# Designing a nanobody against a salmonid pyrin domain-containing protein

The starting design is a nanobody that meets its target, a pyrin domain-containing protein from Salmoninae, with all three CDR loops and part of its framework.

Target sequence: MIIVVFHCLDVSRSYNAWIGILRRLLATLEELVTDELKMFQWFLNQNVLEGFSSIPSSRLENADRQDTVDKMVETYGPEGAVKISLEILRKMDQNNLAENLIICP

Starting nanobody: QVQLQESGGGLVQAGGSLRLSCAASGSISIFNYMGWYRQAPGKLRELVAAILRNGNTFYADSVKGRFTISRDNAKNTVYLQMNSLKAEDTAVYYCNAVRRVGGERYSYWGQGTQVTVSS

The predicted pose of the binder on its target:
């Protein structure tokens, strides 16, 4: 667990901080090529983090990066979406993207 | 620079098994992931399975429970064990390896091996 993520999330409850979270999530998924996005979505369908229910494959069928962000935020909230995304990126050995996601501006 | 060579394809009856191998000309430990794609005539190439450097795996829904990806770093080889084969598994299977260095993505492909599943 990276302690920096918790500090960013504490300040992110304001409206502007939530918009910043959504932009960072989208920018992160935009670094994935199509097949890597499919891997990411596959992990969302798995139970990768305790306390986070999986997103069924049917809800992600033909989902683009924005759709995927929207589904994560809908399912887990903005803070939860960051937590699950970090876990998935680490499982995908995308450590640079995970670090970029947790770095506050 | 890195070359990938697939082997193990062929003709097999439905319900049968095949094991594909992908031998690399250099160390496979440098790749963020390696995987298998397949392309049937008139279809787009699709990712079938991947094994990541940390050992985690990915499977397309159409092959989950039937196919197993594995690797042997000492032999610089990745395998695809294909069980309970179906006619719809007929395709050319390609090995792929991806390396990310400082944000740059490098992708390497084999020449492919034909898998044909007869009823």
């Amino acid at each position: 667990m990276i302690i920096v993520v918790f500090h960013c999330l504490d300040v992110s409850r304001s409206y502007n901080a939530w918009i910043g979270i959504l932009r960072r999530l989208l920018a992160t998924l935009e670094e994935l090529v199509t097949d890597e996005l499919k891997m990411f979505q596959w992990f969302l369908n798995q139970n990768v983090l305790e306390g986070f229910s999986s997103i069924p494959s049917s809800r992600l069928e033909n989902a683009d990066r924005q759709d995927t962000v929207d589904k994560m935020v809908e399912t887990y909230g903005p803070e939860g979406a960051v937590k699950i995304s970090l876990e998935i990126l680490r499982k995908m050995d995308q450590n640079n993207l995970a670090e970029n996601l947790i770095i506050c501006p | 620079q890195v070359q990938l060579q697939e082997s193990g394809g062929g003709l097999v009856q439905a319900g049968g098994s095949l094991r594909l191998s992908c031998a690399a000309s250099g160390s496979i430990s440098i790749f963020n992931y390696m995987g298998w794609y397949r392309q049937a005539p008139g279809k787009l190439r699709e990712l079938v399975a991947a094994i990541l450097r940390n050992g985690n795996t990915f499977y397309a829904d159409s092959v989950k429970g039937r196919f197993t990806i594995s690797r042997d770093n000492a032999k610089n080889t990745v395998y695809l064990q294909m069980n309970s084969l179906k006619a719809e598994d007929t395709a050319v299977y390609y090995c792929n390896a991806v390396r990310r260095v400082g944000g740059e993505r490098y992708s390497y492909w084999g020449q492919g091996t034909q898998v044909t599943v007869s009823s």

Residues are numbered sequentially along each chain, not by an antibody scheme. Every structure and binding change here is computed, not measured.

The binder's CDR2 lies against the target's M39 and W42 and the stretch from R90 to D93. Binder Y33, R100 and R105 converge on target E36, while framework residues Y37 and L47 cover target D35. Each mutant is made from the current lead, the best design so far, and compared with it.

## 1. V101I

True or false: V101I would cost the binder some binding? True, binding is predicted to fall.

V101, in CDR3, has no steady contact with the target, yet adding one carbon leaves the mutant without a reliable modelled pose. The contacts do not explain this, and valine stays.

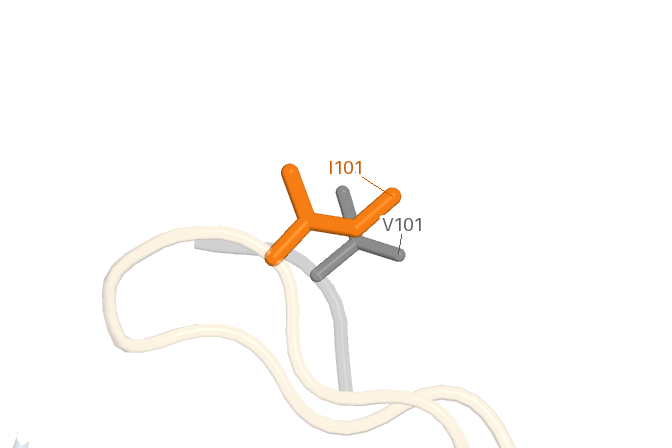
V101I, with the old side chain gray and the new one orange; target residues, blue in these close-ups, are too distant to appear. Dashes in these pictures mark polar contacts in a single prediction; the text counts only contacts that most of the models share.

## 2. L52F

Is L52F a downgrade from the current lead? No, it is a predicted upgrade.

In CDR2, leucine touches only target M92, whereas phenylalanine also reaches M39 and F43. The broad ring probably fills this hydrophobic patch better. Binder N32 also gains a hydrogen bond to target D93, and binder N56 settles against target K91. L52F is carried forward.

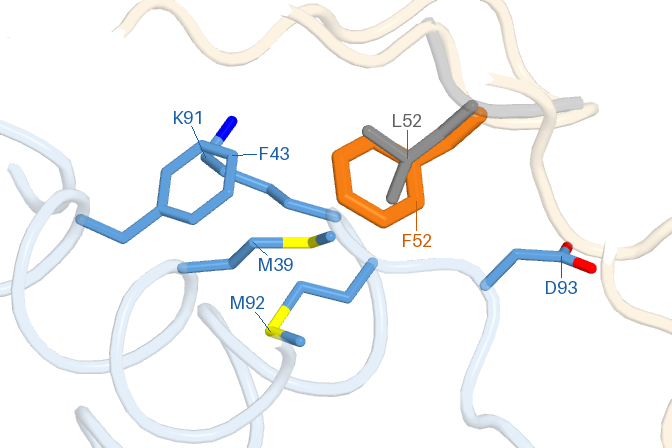
L52F beside target M39, F43, K91, M92 and D93.

## 3. Y33N

Suppose we swap in Y33N: would binding improve? No, the prediction is a large downgrade.

This CDR1 tyrosine hydrogen-bonds to target E36 and rests against E36 and M39. Asparagine, apparently too short, holds no steady contact. Binder R100 picks up packing on target Q94, but the binder's N32 loses its bond to D93 and its L47 leaves D35. Tyrosine stays.

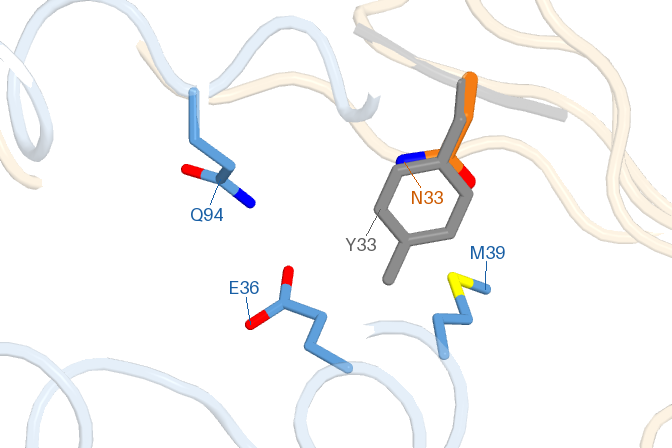
Y33N with target E36, M39 and Q94.

## 4. A50P

Which way, if any, does A50P move binding? Sharply downward, in the model.

A50, in CDR2, only grazes target M39, and the mutant has no dependable pose. Proline lacks a backbone NH and restricts the chain, so it may distort the strand leading to F52. Alanine stays.

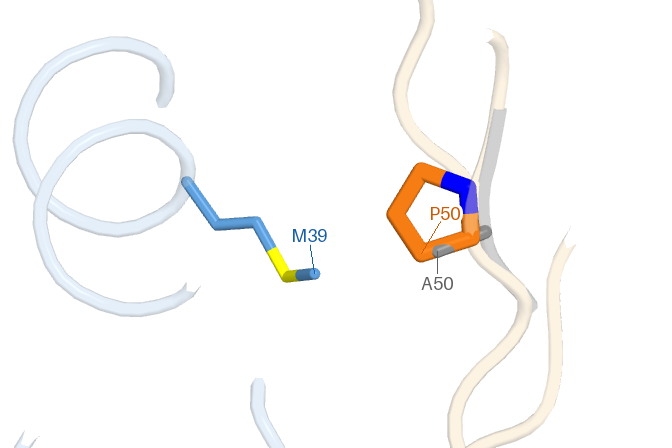
A50P, laid onto the earlier design's pose, near target M39.

## 5. F58W + R100K

Does F58W + R100K retain less affinity than the current lead? Yes, far less is predicted.

F58, in CDR2, lies against target M39 and W42. R100, in CDR3, forms a salt bridge with target E36 and hydrogen-bonds to Q94 and the E31 backbone. The mutant cannot be placed with confidence. Tryptophan may be too bulky, or lysine unable to reproduce arginine's network; the pair cannot tell us which. Both are dropped.

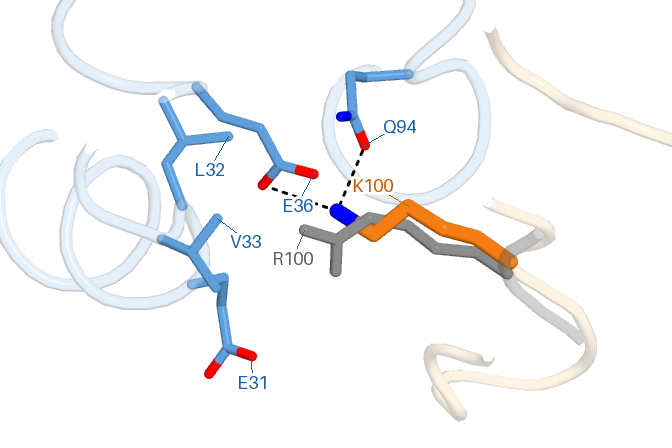
R100K among target E31, L32, V33, E36 and Q94.

## 6. F52Y

Does F52Y match, exceed or fall short of the current lead? Its predicted binding falls far short.

One added hydroxyl leaves no convincing pose. Phenylalanine sits among target M39, F43 and M92, where a hydroxyl would probably be crowded or buried without a partner. F52 stays.

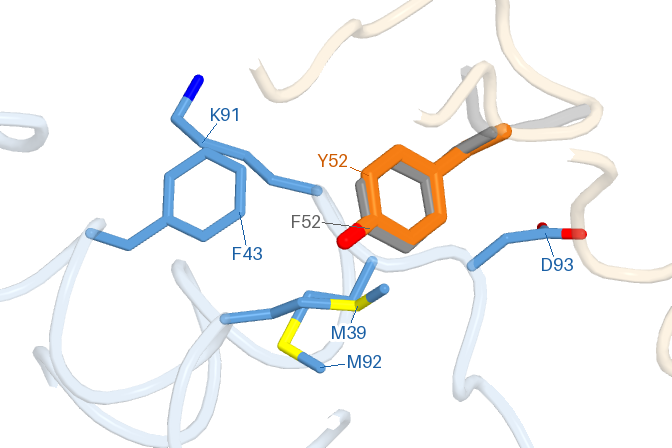
F52Y with target M39, F43, K91, M92 and D93.

## 7. Y59Q

True or false: Y59Q would cost some binding? False, the model has it gaining.

This CDR2 position hydrogen-bonds to target W42 through its own backbone, which glutamine does just as tyrosine did. The unchanged contact leaves the gain unexplained. Y59Q joins the current lead.

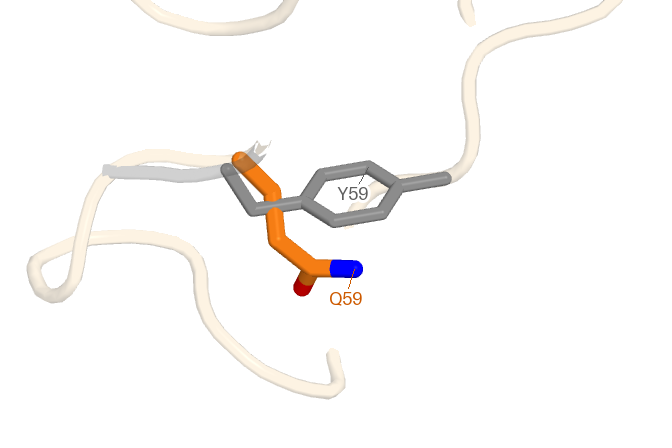
Y59Q, with no target residue near enough to draw.

## 8. T57F

Should T57F count as a downgrade? No, it is computed to be an upgrade.

Both threonine and phenylalanine at this CDR2 position only brush target W42 and F43. A ring could suit such aromatic neighbors, but no firmer contact appears to account for the result. T57F is kept.

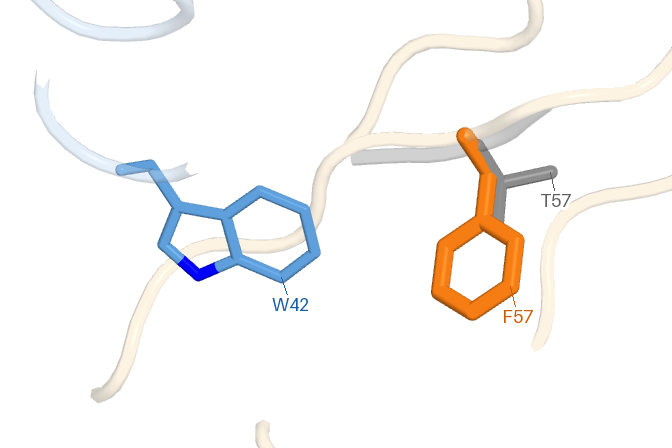
T57F near target W42.

## 9. R53I

Would swapping in R53I be an upgrade? No, a predicted downgrade.

R53, in CDR2, both packs against target D93 and forms a salt bridge with it. Isoleucine keeps only the packing, and binder N56 loses its hydrogen bond to the target's K91 backbone. The missing charge is the likely cause. Arginine stays.

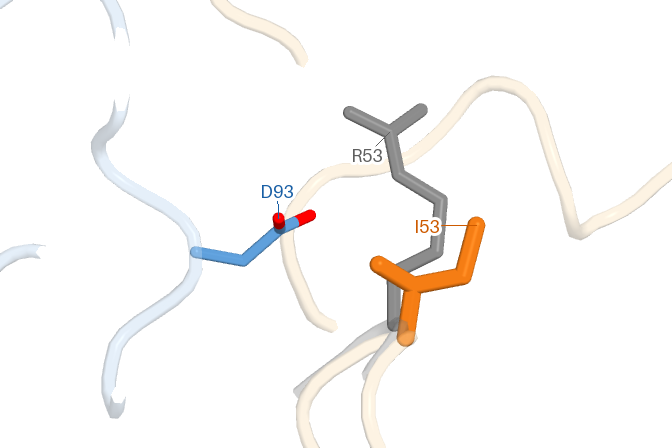
R53I beside target D93.

## 10. R53V

In which direction, if any, does R53V shift binding? Downward, by prediction.

Valine also touches target D93 without pairing with its charge. This time no other contact is lost, which strengthens the inference that the salt bridge matters. R53 stays.

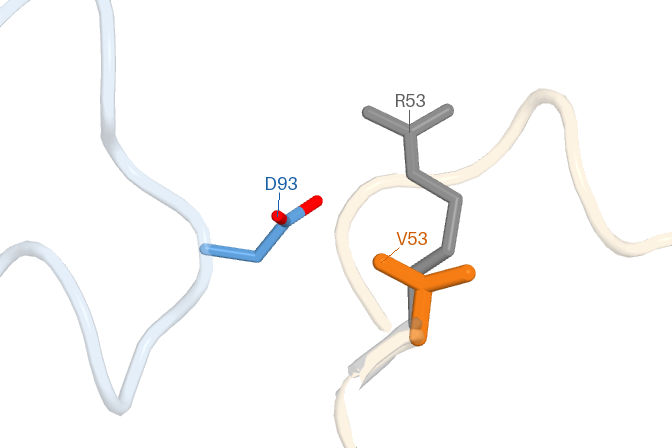
R53V beside target D93.

## 11. N32R + R105A

Does N32R + R105A hold less affinity than the current lead? Yes, much less in the model.

N32, in CDR1, hydrogen-bonds to both the side chain and backbone of target D93. R105, in CDR3, rests on target V33 and pairs with E36. No trustworthy pose emerges for the mutant. Arginine may be too long for asparagine's place, and alanine cannot form a salt bridge, but their effects cannot be separated. Neither is kept.

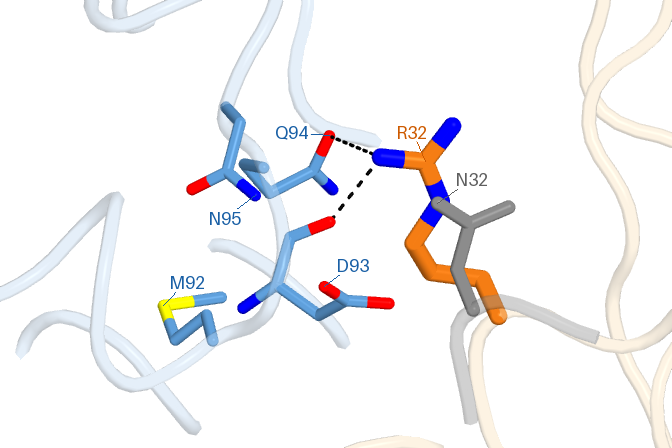
N32R with target M92, D93, Q94 and N95.

## 12. N54T + R100Y

Does N54T + R100Y equal, exceed or trail the current lead? It exceeds it in predicted binding.

In CDR2, N54 hydrogen-bonds to the target backbone at R90 and K91. Threonine keeps the K91 bond and trades the other for packing on K91 and D93. In CDR3, tyrosine replaces arginine's salt bridge to target E36 with a hydrogen bond and still lies against Q94, though the bonds to E31 and Q94 go.

Binder F57 now packs against target W42, and binder N56 meets target F43 while losing its K91 backbone bond. Better packing may outweigh the lost polar contacts, though neither swap can take the credit alone. Both are carried forward.

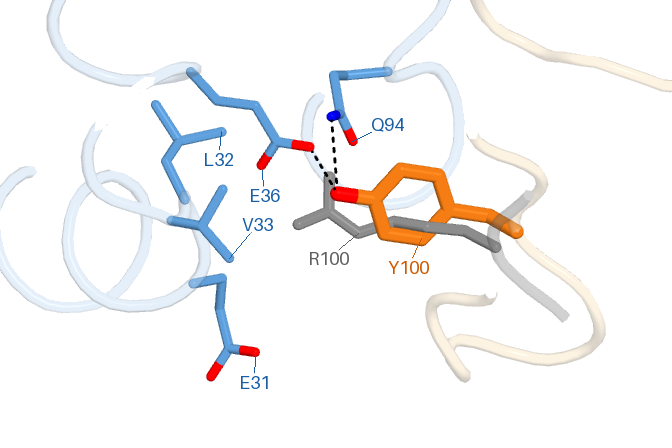
R100Y among target E31, L32, V33, E36 and Q94.

## 13. F58Q + R105Q

True or false: F58Q + R105Q would cost binding? True, and the predicted loss is large.

The mutant has no reliable pose. Glutamine removes both the ring that covers target M39 and W42 and the charge that pairs with E36 beside V33. Either loss could be responsible, and both swaps are dropped.

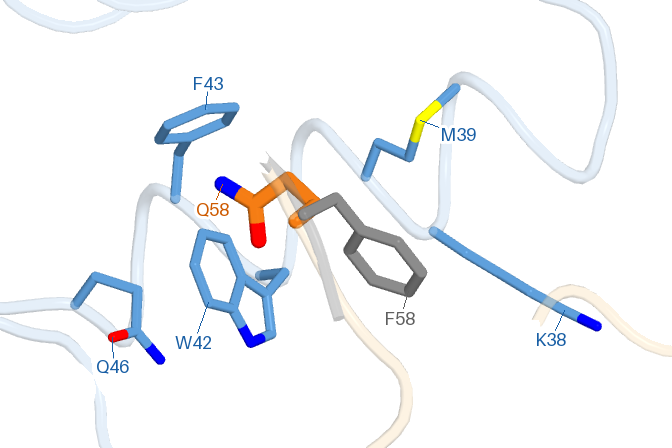
F58Q, laid onto the earlier design's pose, with target K38, M39, W42, F43 and Q46.

## 14. F52L + Y100A

Is F52L + Y100A a downgrade? Yes, a steep one by prediction.

The model cannot settle on a pose. Leucine earlier reached only M92 of the target's M39, F43 and M92 patch, and alanine is too small to replace tyrosine against target E36 and Q94. Both probably contribute, in unknown shares. The current lead stands.

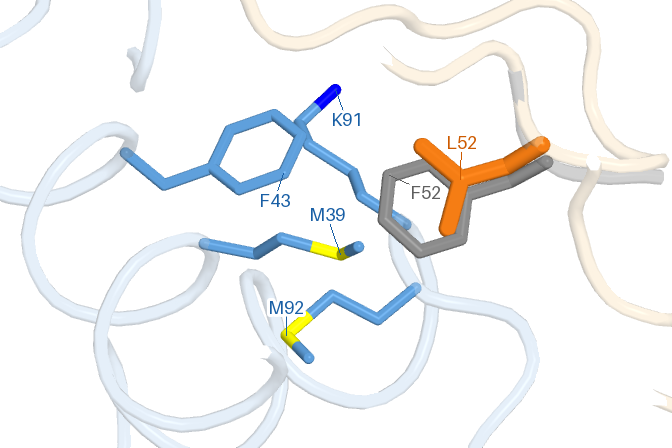
F52L with target M39, F43, K91 and M92.

## 15. R53Y + Y100N

Suppose we make R53Y + Y100N: is that an upgrade? No, binding is expected to weaken.

Binder Y53 lies against target D93 without the salt bridge, while binder N100 loses the hydrogen bond to target E36 and hardly reaches Q94. This fits the earlier results at position 53, although either swap could be at fault. Neither is kept.

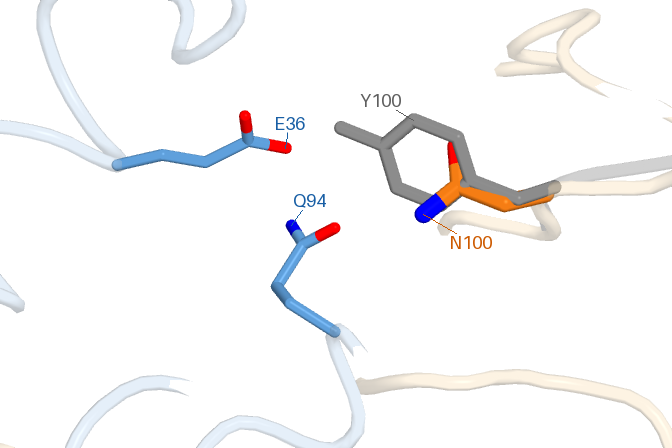
Y100N with target E36 and Q94.

## 16. V101P

Which way, if any, does V101P move binding? Neither; the prediction is about the same.

Like valine, proline makes no steady target contact at this CDR3 position. Contacts do not explain why it is tolerated when isoleucine is not. Valine stays.

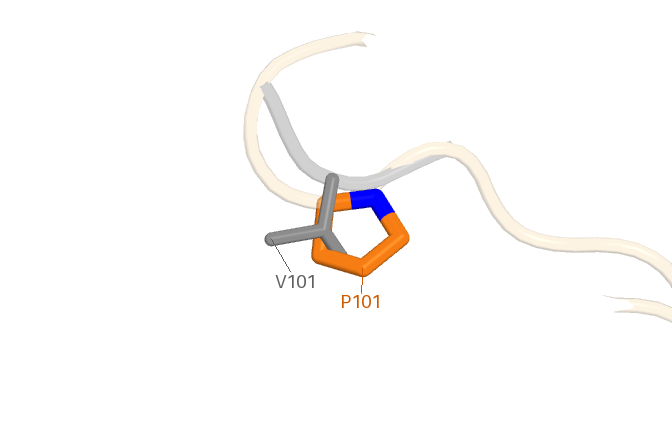
V101P, with no target residue close enough to show.

## The resulting design

The best design is mutant 12, carrying L52F + N54T + T57F + Y59Q + R100Y. It has a confidently modelled interface and is predicted to bind far better than the start.

Final nanobody: QVQLQESGGGLVQAGGSLRLSCAASGSISIFNYMGWYRQAPGKLRELVAAIFRTGNFFQADSVKGRFTISRDNAKNTVYLQMNSLKAEDTAVYYCNAVRYVGGERYSYWGQGTQVTVSS

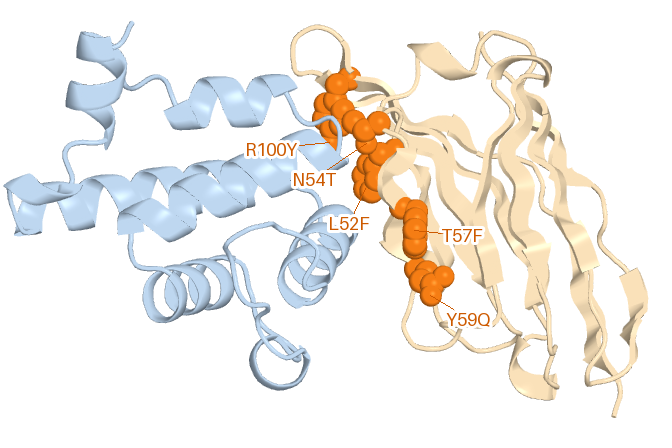
The whole final complex, target pale blue and binder pale orange, with side chains that differ from the start as orange spheres.

## What this target wants

The predictions favor aromatic cover for the target's M39, W42, F43 and M92: phenylalanine at binder position 52, flanked by F57 and F58, with a small alanine at 50. Position 59 bonds through its backbone, and glutamine does better there than tyrosine.

Around that patch, they favor polar partners for the target's acids. D93 takes a positive charge from binder R53 and hydrogen bonds from N32, with binder T54 alongside at target K91. E36 takes long side chains that both bond and pack, from binder Y33, Y100 and R105. Framework Y37 and L47, never varied, cover target D35. Support for the choices at 32, 54, 58, 100 and 105 comes only from contacts and paired swaps.

The predictions argue against a hydroxyl on the ring at 52, a short side chain such as asparagine at 33, proline at 50, an uncharged residue at 53 and isoleucine at 101.